# Nanobody swaps against a DUF1659 domain-containing protein

Target, a DUF1659 domain-containing protein from Planctomycetota: MSSPSRKPERVFRIGFVSASVFAHEIDNDNGGKRTLRSVNLQKRYLDGEEVKYTSSFNLAELPQAIRVLKLAADYVESCESQVALSE

Starting nanobody (both chains are numbered sequentially): QVQLQESGGGLVQAGGSLRLSCAASRSLLRLAYMNWYRQPPGMQRELVATIAGDGGTNYADSVKGRFTISRDRARNTVYLQMNSLKPEDTGVYYCNAEVMTPDGSGDIDYWGQGTQVTVSS

Predicted structure:
């Protein structure tokens, strides 16, 4: 269930590094629905005068990548906690 | 709603310097990026420089080493210091702010009106 035109549910950003959280509904075995979340990590850069994105990070960029992933992970864990409590 | 106002453009001889300012009408909460674009005569608008919310910067190849983007958070203002100007730098310079929506799901773009920079040979 991927769609290139779908918007993220939430974006976390530090400098040029971002983690985007996407939510997908999937069917449960017993006819209900459940939300599955994925995270896309990327870095914005300029190639000439054109904005582009990559998943490649230099050593100096790794702390930002780790930190933004931590924020996204905390968010997703929070969402999973809420579902578990309500079930 | 945010309004952006550029200033500091003008006529300058090649080799000279100008400093552009872009003042925001209010503090920019959830700012992702501030950008400077330029539109040379008869050409499409092109990105020149970006400053991220944390202060990181990126530059187009054509201006690297000559232009510097900076931010004064207290004045809600972004600057573009343009040194060693060339006739090719002539154009209308636009300020652009990319501001994250309150729900964190996307960005809103705000644009200034532009300021003319003319570099004579």
């Amino acid at each position: 269930m991927s769609s290139p035109s779908r918007k993220p549910e939430r974006v976390f950003r530090i400098g040029f590094v971002s983690a985007s959280v996407f939510a997908h509904e999937i069917d449960n075995d017993n006819g209900g629905k459940r939300t599955l979340r994925s995270v896309n990590l990327q870095k914005r850069y300029l190639d000439g005068e054109e904005v582009k994105y990559t998943s490649s990070f230099n050593l100096a960029e790794l702390p930002q990548a780790i930190r933004v992933l931590k924020l996204a992970a905390d968010y997703v864990e929070s969402c999973e906690s809420q579902v578990a409590l309500s079930e | 709603q945010v309004q952006l106002q550029e200033s500091g453009g003008g006529l300058v001889q090649a080799g000279g310097s100008l400093r552009l300012s872009c003042a925001a009408s209010r503090s920019l909460l959830r700012l992702a990026y501030m950008n400077w674009y330029r539109q040379p005569p008869g050409m499409q608008r092109e990105l020149v420089a970006t400053i991220a919310g944390d202060g990181g910067t990126n530059y187009a190849d054509s201006v690297k080493g000559r232009f510097t983007i900076s931010r004064d958070r207290a004045r809600n203002t972004v600057y573009l210091q343009m040194n060693s100007l060339k006739p090719e730098d002539t154009g209308v310079y636009y300020c652009n702010a990319e501001v994250m929506t309150p729900d964190g799901s996307g960005d809103i773009d705000y644009w200034g009106q532009g300021t003319q920079v003319t570099v004579s040979s």

All complexes are computed models, and all binding outcomes are predictions drawn from them rather than measurements.

## Round 1: A52Y/G56D

Predicted binding deteriorates sharply after A52Y/G56D. In the binder's CDR2, Ala52 rests against target Gly15 and Phe16, while Gly56 grazes Phe16. The variant has no reliable pose. Tyrosine may crowd this spot, or aspartate may suit the aromatic neighbor poorly.

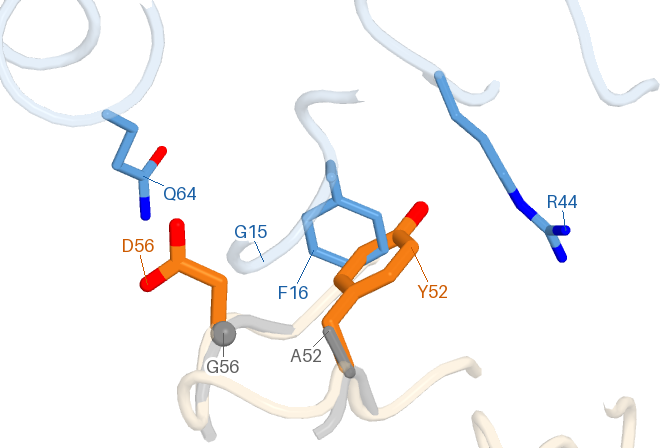
A52Y/G56D overlaid on the parent pose near target Gly15, Phe16, Arg44 and Gln64, with old side chains gray, new ones orange and target residues blue. Only one of the repeated predictions is pictured each time, with dashes for its possible hydrogen bonds; only those that persist from model to model count as bonds in the text.

## Round 2: D103Y/D107E

D103Y/D107E is a large predicted regression from the parent sequence. In CDR3, Asp103 skims target Glu9 and Arg10, and Asp107 forms a salt bridge with target Arg13. Although glutamate preserves the charge at 107, the variant cannot be placed with confidence, leaving the cause unresolved.

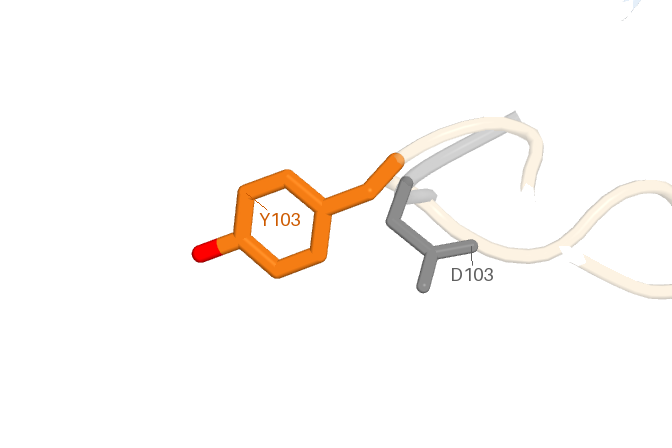
D103Y, with no target residue near enough to draw.

## Round 3: G104W/S105H

The prediction for G104W/S105H is a heavy loss. Binder Gly104 hydrogen-bonds to target Val11, backbone to backbone, and Ser105 brushes the stretch from Pro8 to Val11. No dependable pose emerges, perhaps because bulky rings hinder the close approach of the backbones.

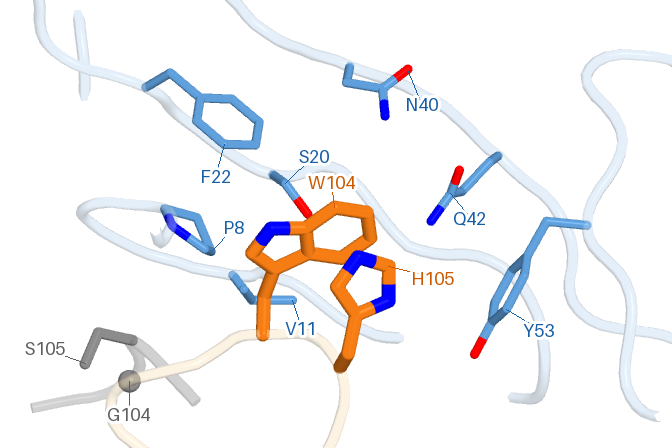
G104W/S105H overlaid on the parent pose, with target Pro8, Val11, Ser20, Phe22, Asn40, Gln42 and Tyr53.

## Round 4: N58L/S105W

All told, the N58L/S105W variant is predicted to bind more weakly. In CDR2, Leu58 keeps the contacts of Asn58 with target Phe16 and Leu46 and adds Tyr45, while Trp105 settles against target Lys7 and Pro8. However, binder Asn35 loses its hydrogen bond to Arg44, and binder Asp54 loses its Gly15 packing and Gln64 hydrogen bond. These losses may outweigh the added contact.

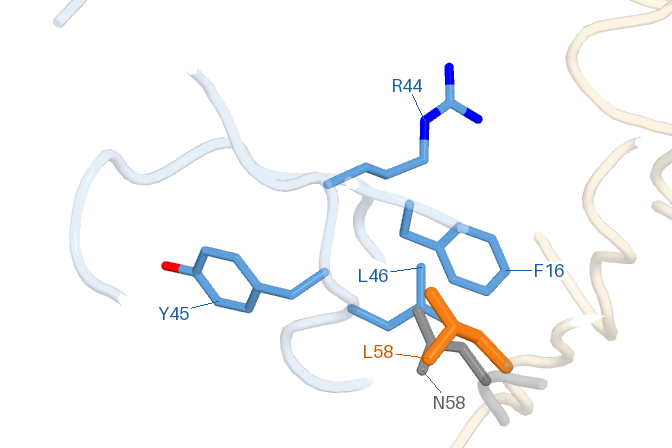
N58L beside target Phe16, Arg44, Tyr45 and Leu46.

## Round 5: L29R/N58L

L29R/N58L is strongly unfavorable in the prediction. Leu29, in CDR1, has no persistent target contact, and Asn58 lies against target Phe16 and Leu46. The variant's placement is uncertain, so contacts offer no explanation. Arginine might disturb the shape of CDR1.

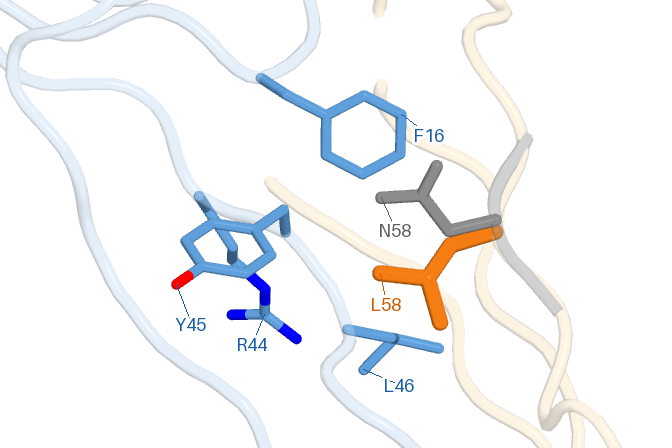
N58L overlaid on the parent pose beside target Phe16, Arg44, Tyr45 and Leu46.

## Round 6: Y33N/G104F

Modeled binding falls steeply after Y33N/G104F, and no trustworthy pose remains. Tyr33 in CDR1 spans target Arg13, Phe16 and Arg44, a reach that asparagine lacks. Phenylalanine also adds bulk where Gly104 meets the target Val11 backbone. Either swap could be responsible.

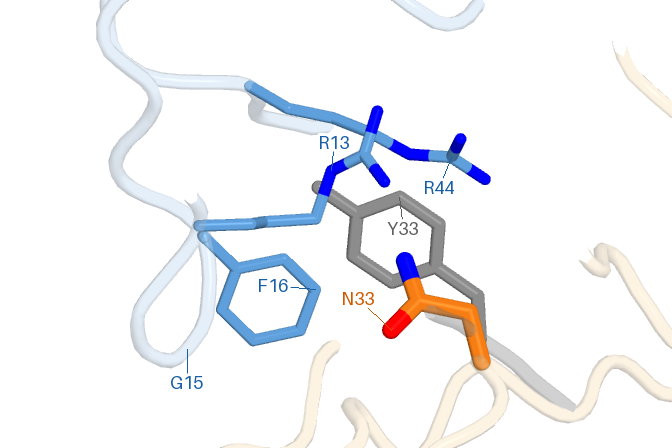
Y33N overlaid on the parent pose among target Arg13, Gly15, Phe16 and Arg44.

## Round 7: A52D/N58L

Relative to the parent sequence, A52D/N58L is a major predicted setback. Binder Ala52 and Asn58 both touch target Phe16, but the variant yields no convincing pose. Burying a charge at 52, against Gly15 and Phe16, is plausibly costly.

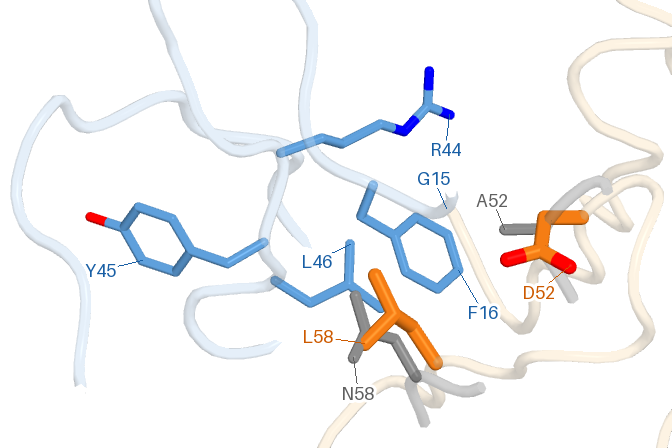
A52D/N58L with target Gly15, Phe16, Arg44, Tyr45 and Leu46.

## Round 8: D54E/N58A

The computed verdict on D54E/N58A is essentially no change. Binder Asp54 hydrogen-bonds to target Gln64 and the Gly15 backbone, whereas the longer Glu54 only brushes Ile14 and Gly15. Ala58 still touches Phe16 and Leu46, and binder Asn35 loses its bond to Arg44. These hydrogen bonds appear dispensable here, but the parent sequence stays.

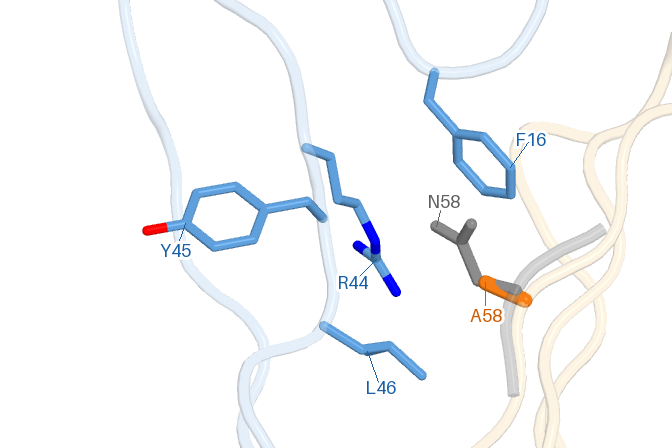
N58A beside target Phe16, Arg44, Tyr45 and Leu46.

## Round 9: G53A/N58L

Overall, the G53A/N58L variant is expected to bind more strongly, and it becomes the parent sequence. Leu58 adds target Tyr45 to the existing Phe16 and Leu46 contacts, a hydrophobic setting that suits leucine. Binder residue 53 makes no lasting contact before or after, though alanine may stiffen CDR2. The Asn35 bond to target Arg44 and the Asp54 packing against Gly15 disappear. Since N58L also occurs in losing variants, it cannot take sole credit.

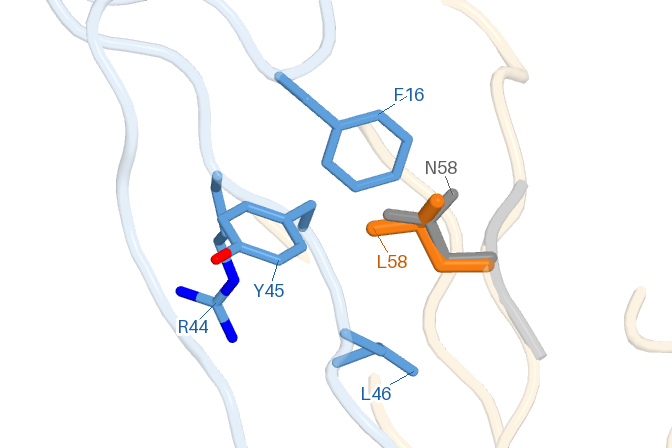
N58L with target Phe16, Arg44, Tyr45 and Leu46.

## Round 10: A52Y/E98R

A52Y/E98R is predicted to be highly unfavorable, with no credible pose. Tyrosine again enlarges the small binder residue facing target Gly15 and Phe16. In CDR3, Glu98 forms a salt bridge with target Arg44, so arginine would be expected to replace attraction with repulsion.

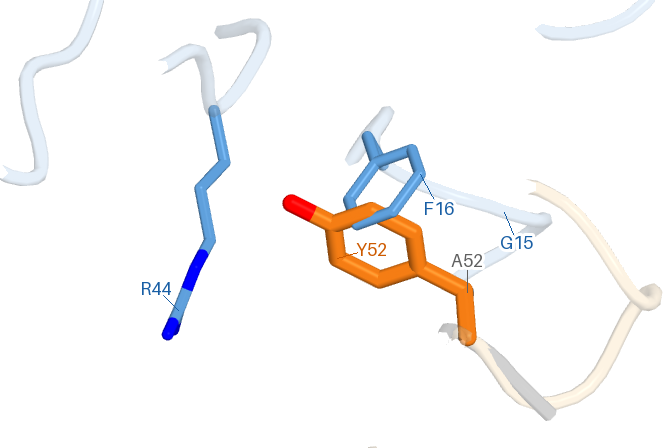
A52Y overlaid on the parent pose near target Gly15, Phe16 and Arg44.

## Round 11: D54E/D103L

Predicted binding worsens greatly after D54E/D103L. In the parent sequence, Asp54 hydrogen-bonds to target Gln64, and Asp103 lightly contacts Glu9 and Arg10. The variant has no well-defined pose. Suspicion falls on losing the aspartate near Arg10, although the earlier tolerance of D54E came in a different background.

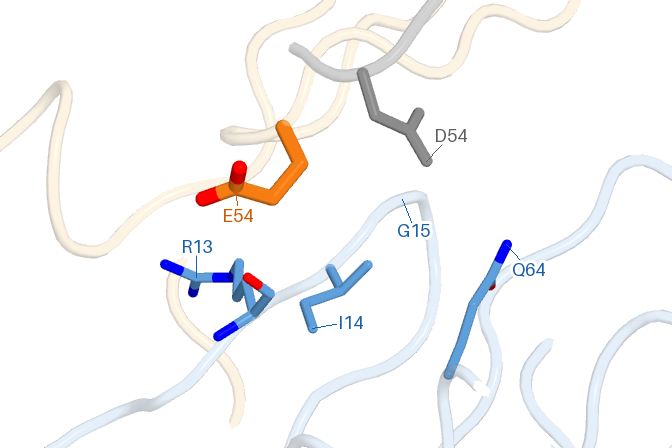
D54E near target Arg13, Ile14, Gly15 and Gln64.

## Round 12: A32Q/Y59I

A32Q/Y59I is a predicted improvement and is carried forward in the new parent sequence. In CDR1, Ala32 simply lies against target Arg13. Gln32 keeps that contact and adds a hydrogen bond, as its amide is well suited to do. In CDR2, Tyr59 grazes target Leu46 and Gly48, and Ile59 grazes only Leu46. The new bond is a plausible source of the gain, though neither swap is tested alone.

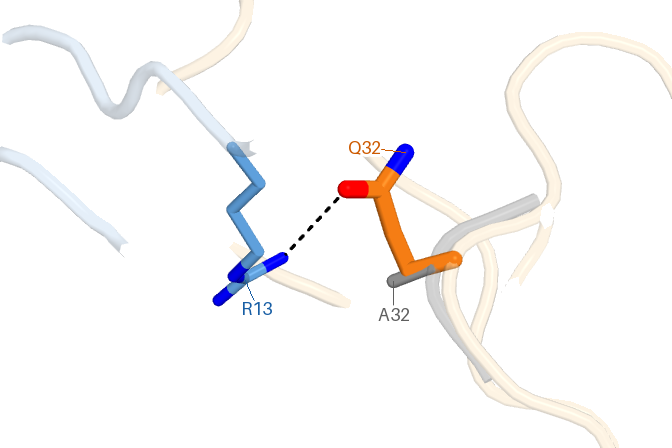
A32Q beside target Arg13.

## Round 13: Y33D/G104W

The prediction for Y33D/G104W is a severe loss, without a reliable pose. Binder Tyr33 now hydrogen-bonds to the target Gly15 backbone as well as contacting Arg13, Phe16 and Arg44. Aspartate complements the arginines in charge but lacks the ring's broad surface, and Trp104 may obstruct backbone pairing with target Val11.

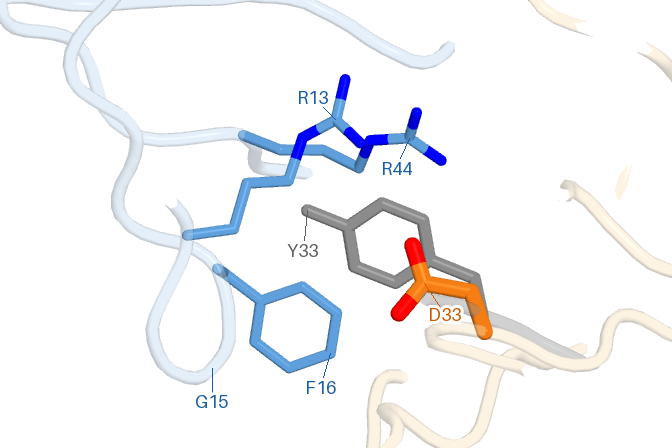
Y33D overlaid on the parent pose among target Arg13, Gly15, Phe16 and Arg44.

## Round 14: D54Y/D107E

On balance, the D54Y/D107E variant is modeled as binding far more weakly. Binder Asp54 by now only skirts target Ile14, Gly15 and Gln64, and Tyr54 makes no sustained contact. Glu107 retains the salt bridge with target Arg13. These modest changes do not explain so large a drop.

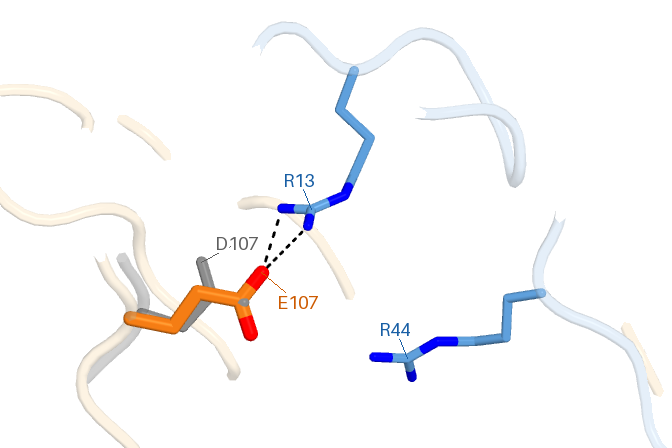
D107E with target Arg13 and Arg44.

## Round 15: S105R/D107G

S105R/D107G is markedly unfavorable for predicted binding. Binder Ser105 lightly touches target Lys7 through Val11, whereas Arg105 lies against the oppositely charged Glu9. Gly107 gives up the salt bridge to target Arg13. That loss, along with added positive charge near a basic stretch, probably outweighs the new contact.

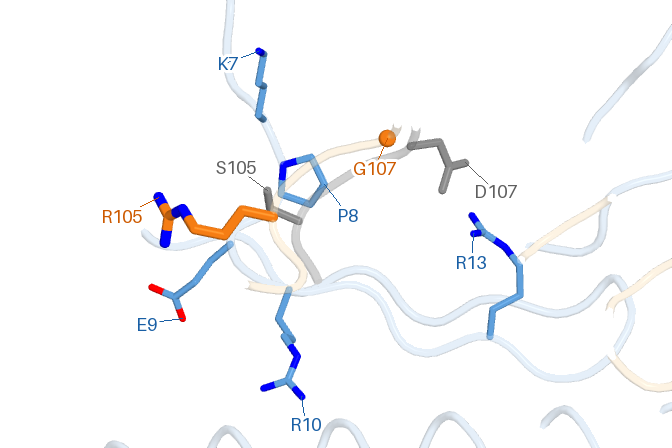
S105R/D107G with target Lys7, Pro8, Glu9, Arg10 and Arg13.

## Round 16: A52D/G104L

Computed binding declines sharply after A52D/G104L. Binder Asp52 keeps the contacts with target Gly15 and Phe16, while Leu104 preserves the Val11 backbone bond and also reaches Arg10. Lost contacts therefore do not account for the result. A buried charge at 52 or loop strain at 104 might.

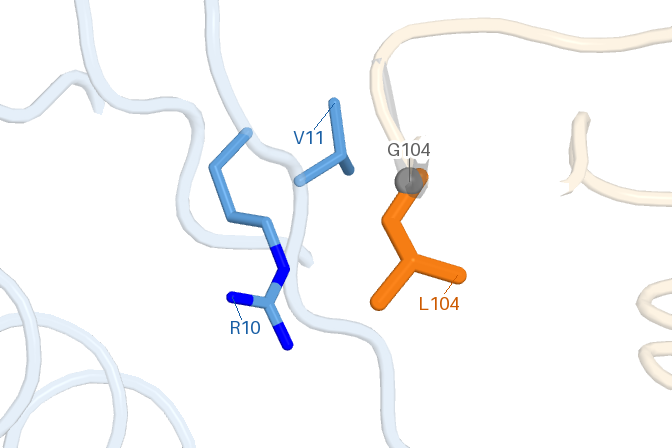
G104L beside target Arg10 and Val11.

## Final design

The best design comes from round 12 and carries A32Q/G53A/N58L/Y59I. It is predicted to bind far better than the starting nanobody, with moderate confidence in the modeled interface.

Final sequence: QVQLQESGGGLVQAGGSLRLSCAASRSLLRLQYMNWYRQPPGMQRELVATIAADGGTLIADSVKGRFTISRDRARNTVYLQMNSLKPEDTGVYYCNAEVMTPDGSGDIDYWGQGTQVTVSS

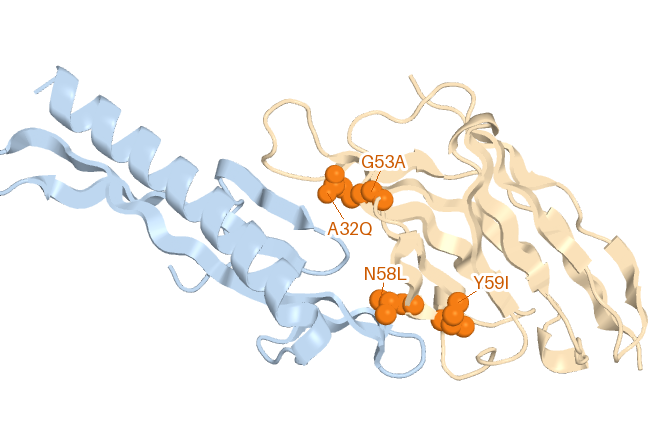
The final complex, with the target pale blue, the binder pale orange and side chains that differ from the start as orange spheres.

## What the predictions favor

The models favor acidic or hydrogen-bonding partners for the target's strand arginines: binder Asp107 and Gln32 for Arg13, and Glu98 for Arg44. An aromatic Tyr33 spans both arginines and Phe16.

Around target Phe16, they favor compact Thr50 and Ala52 on the binder, with hydrophobic Leu58 extending to Tyr45 and Leu46. In CDR3, Gly104 pairs with the target Val11 backbone, and Met100 lies against the same residue. The framework also contributes: Leu47 meets target Leu46, Asp61 and Ser62 hydrogen-bond to Gly48 and Glu49 respectively, and Glu46 and Ala60 flank Glu49.

The predictions disfavor bulk or charge at binder position 52, large side chains at 104 and 105, and replacement of Tyr33, Glu98, Asp103 or Asp107, even by glutamate at 107. Because every swap is tested with a partner, these preferences for individual positions remain inferences.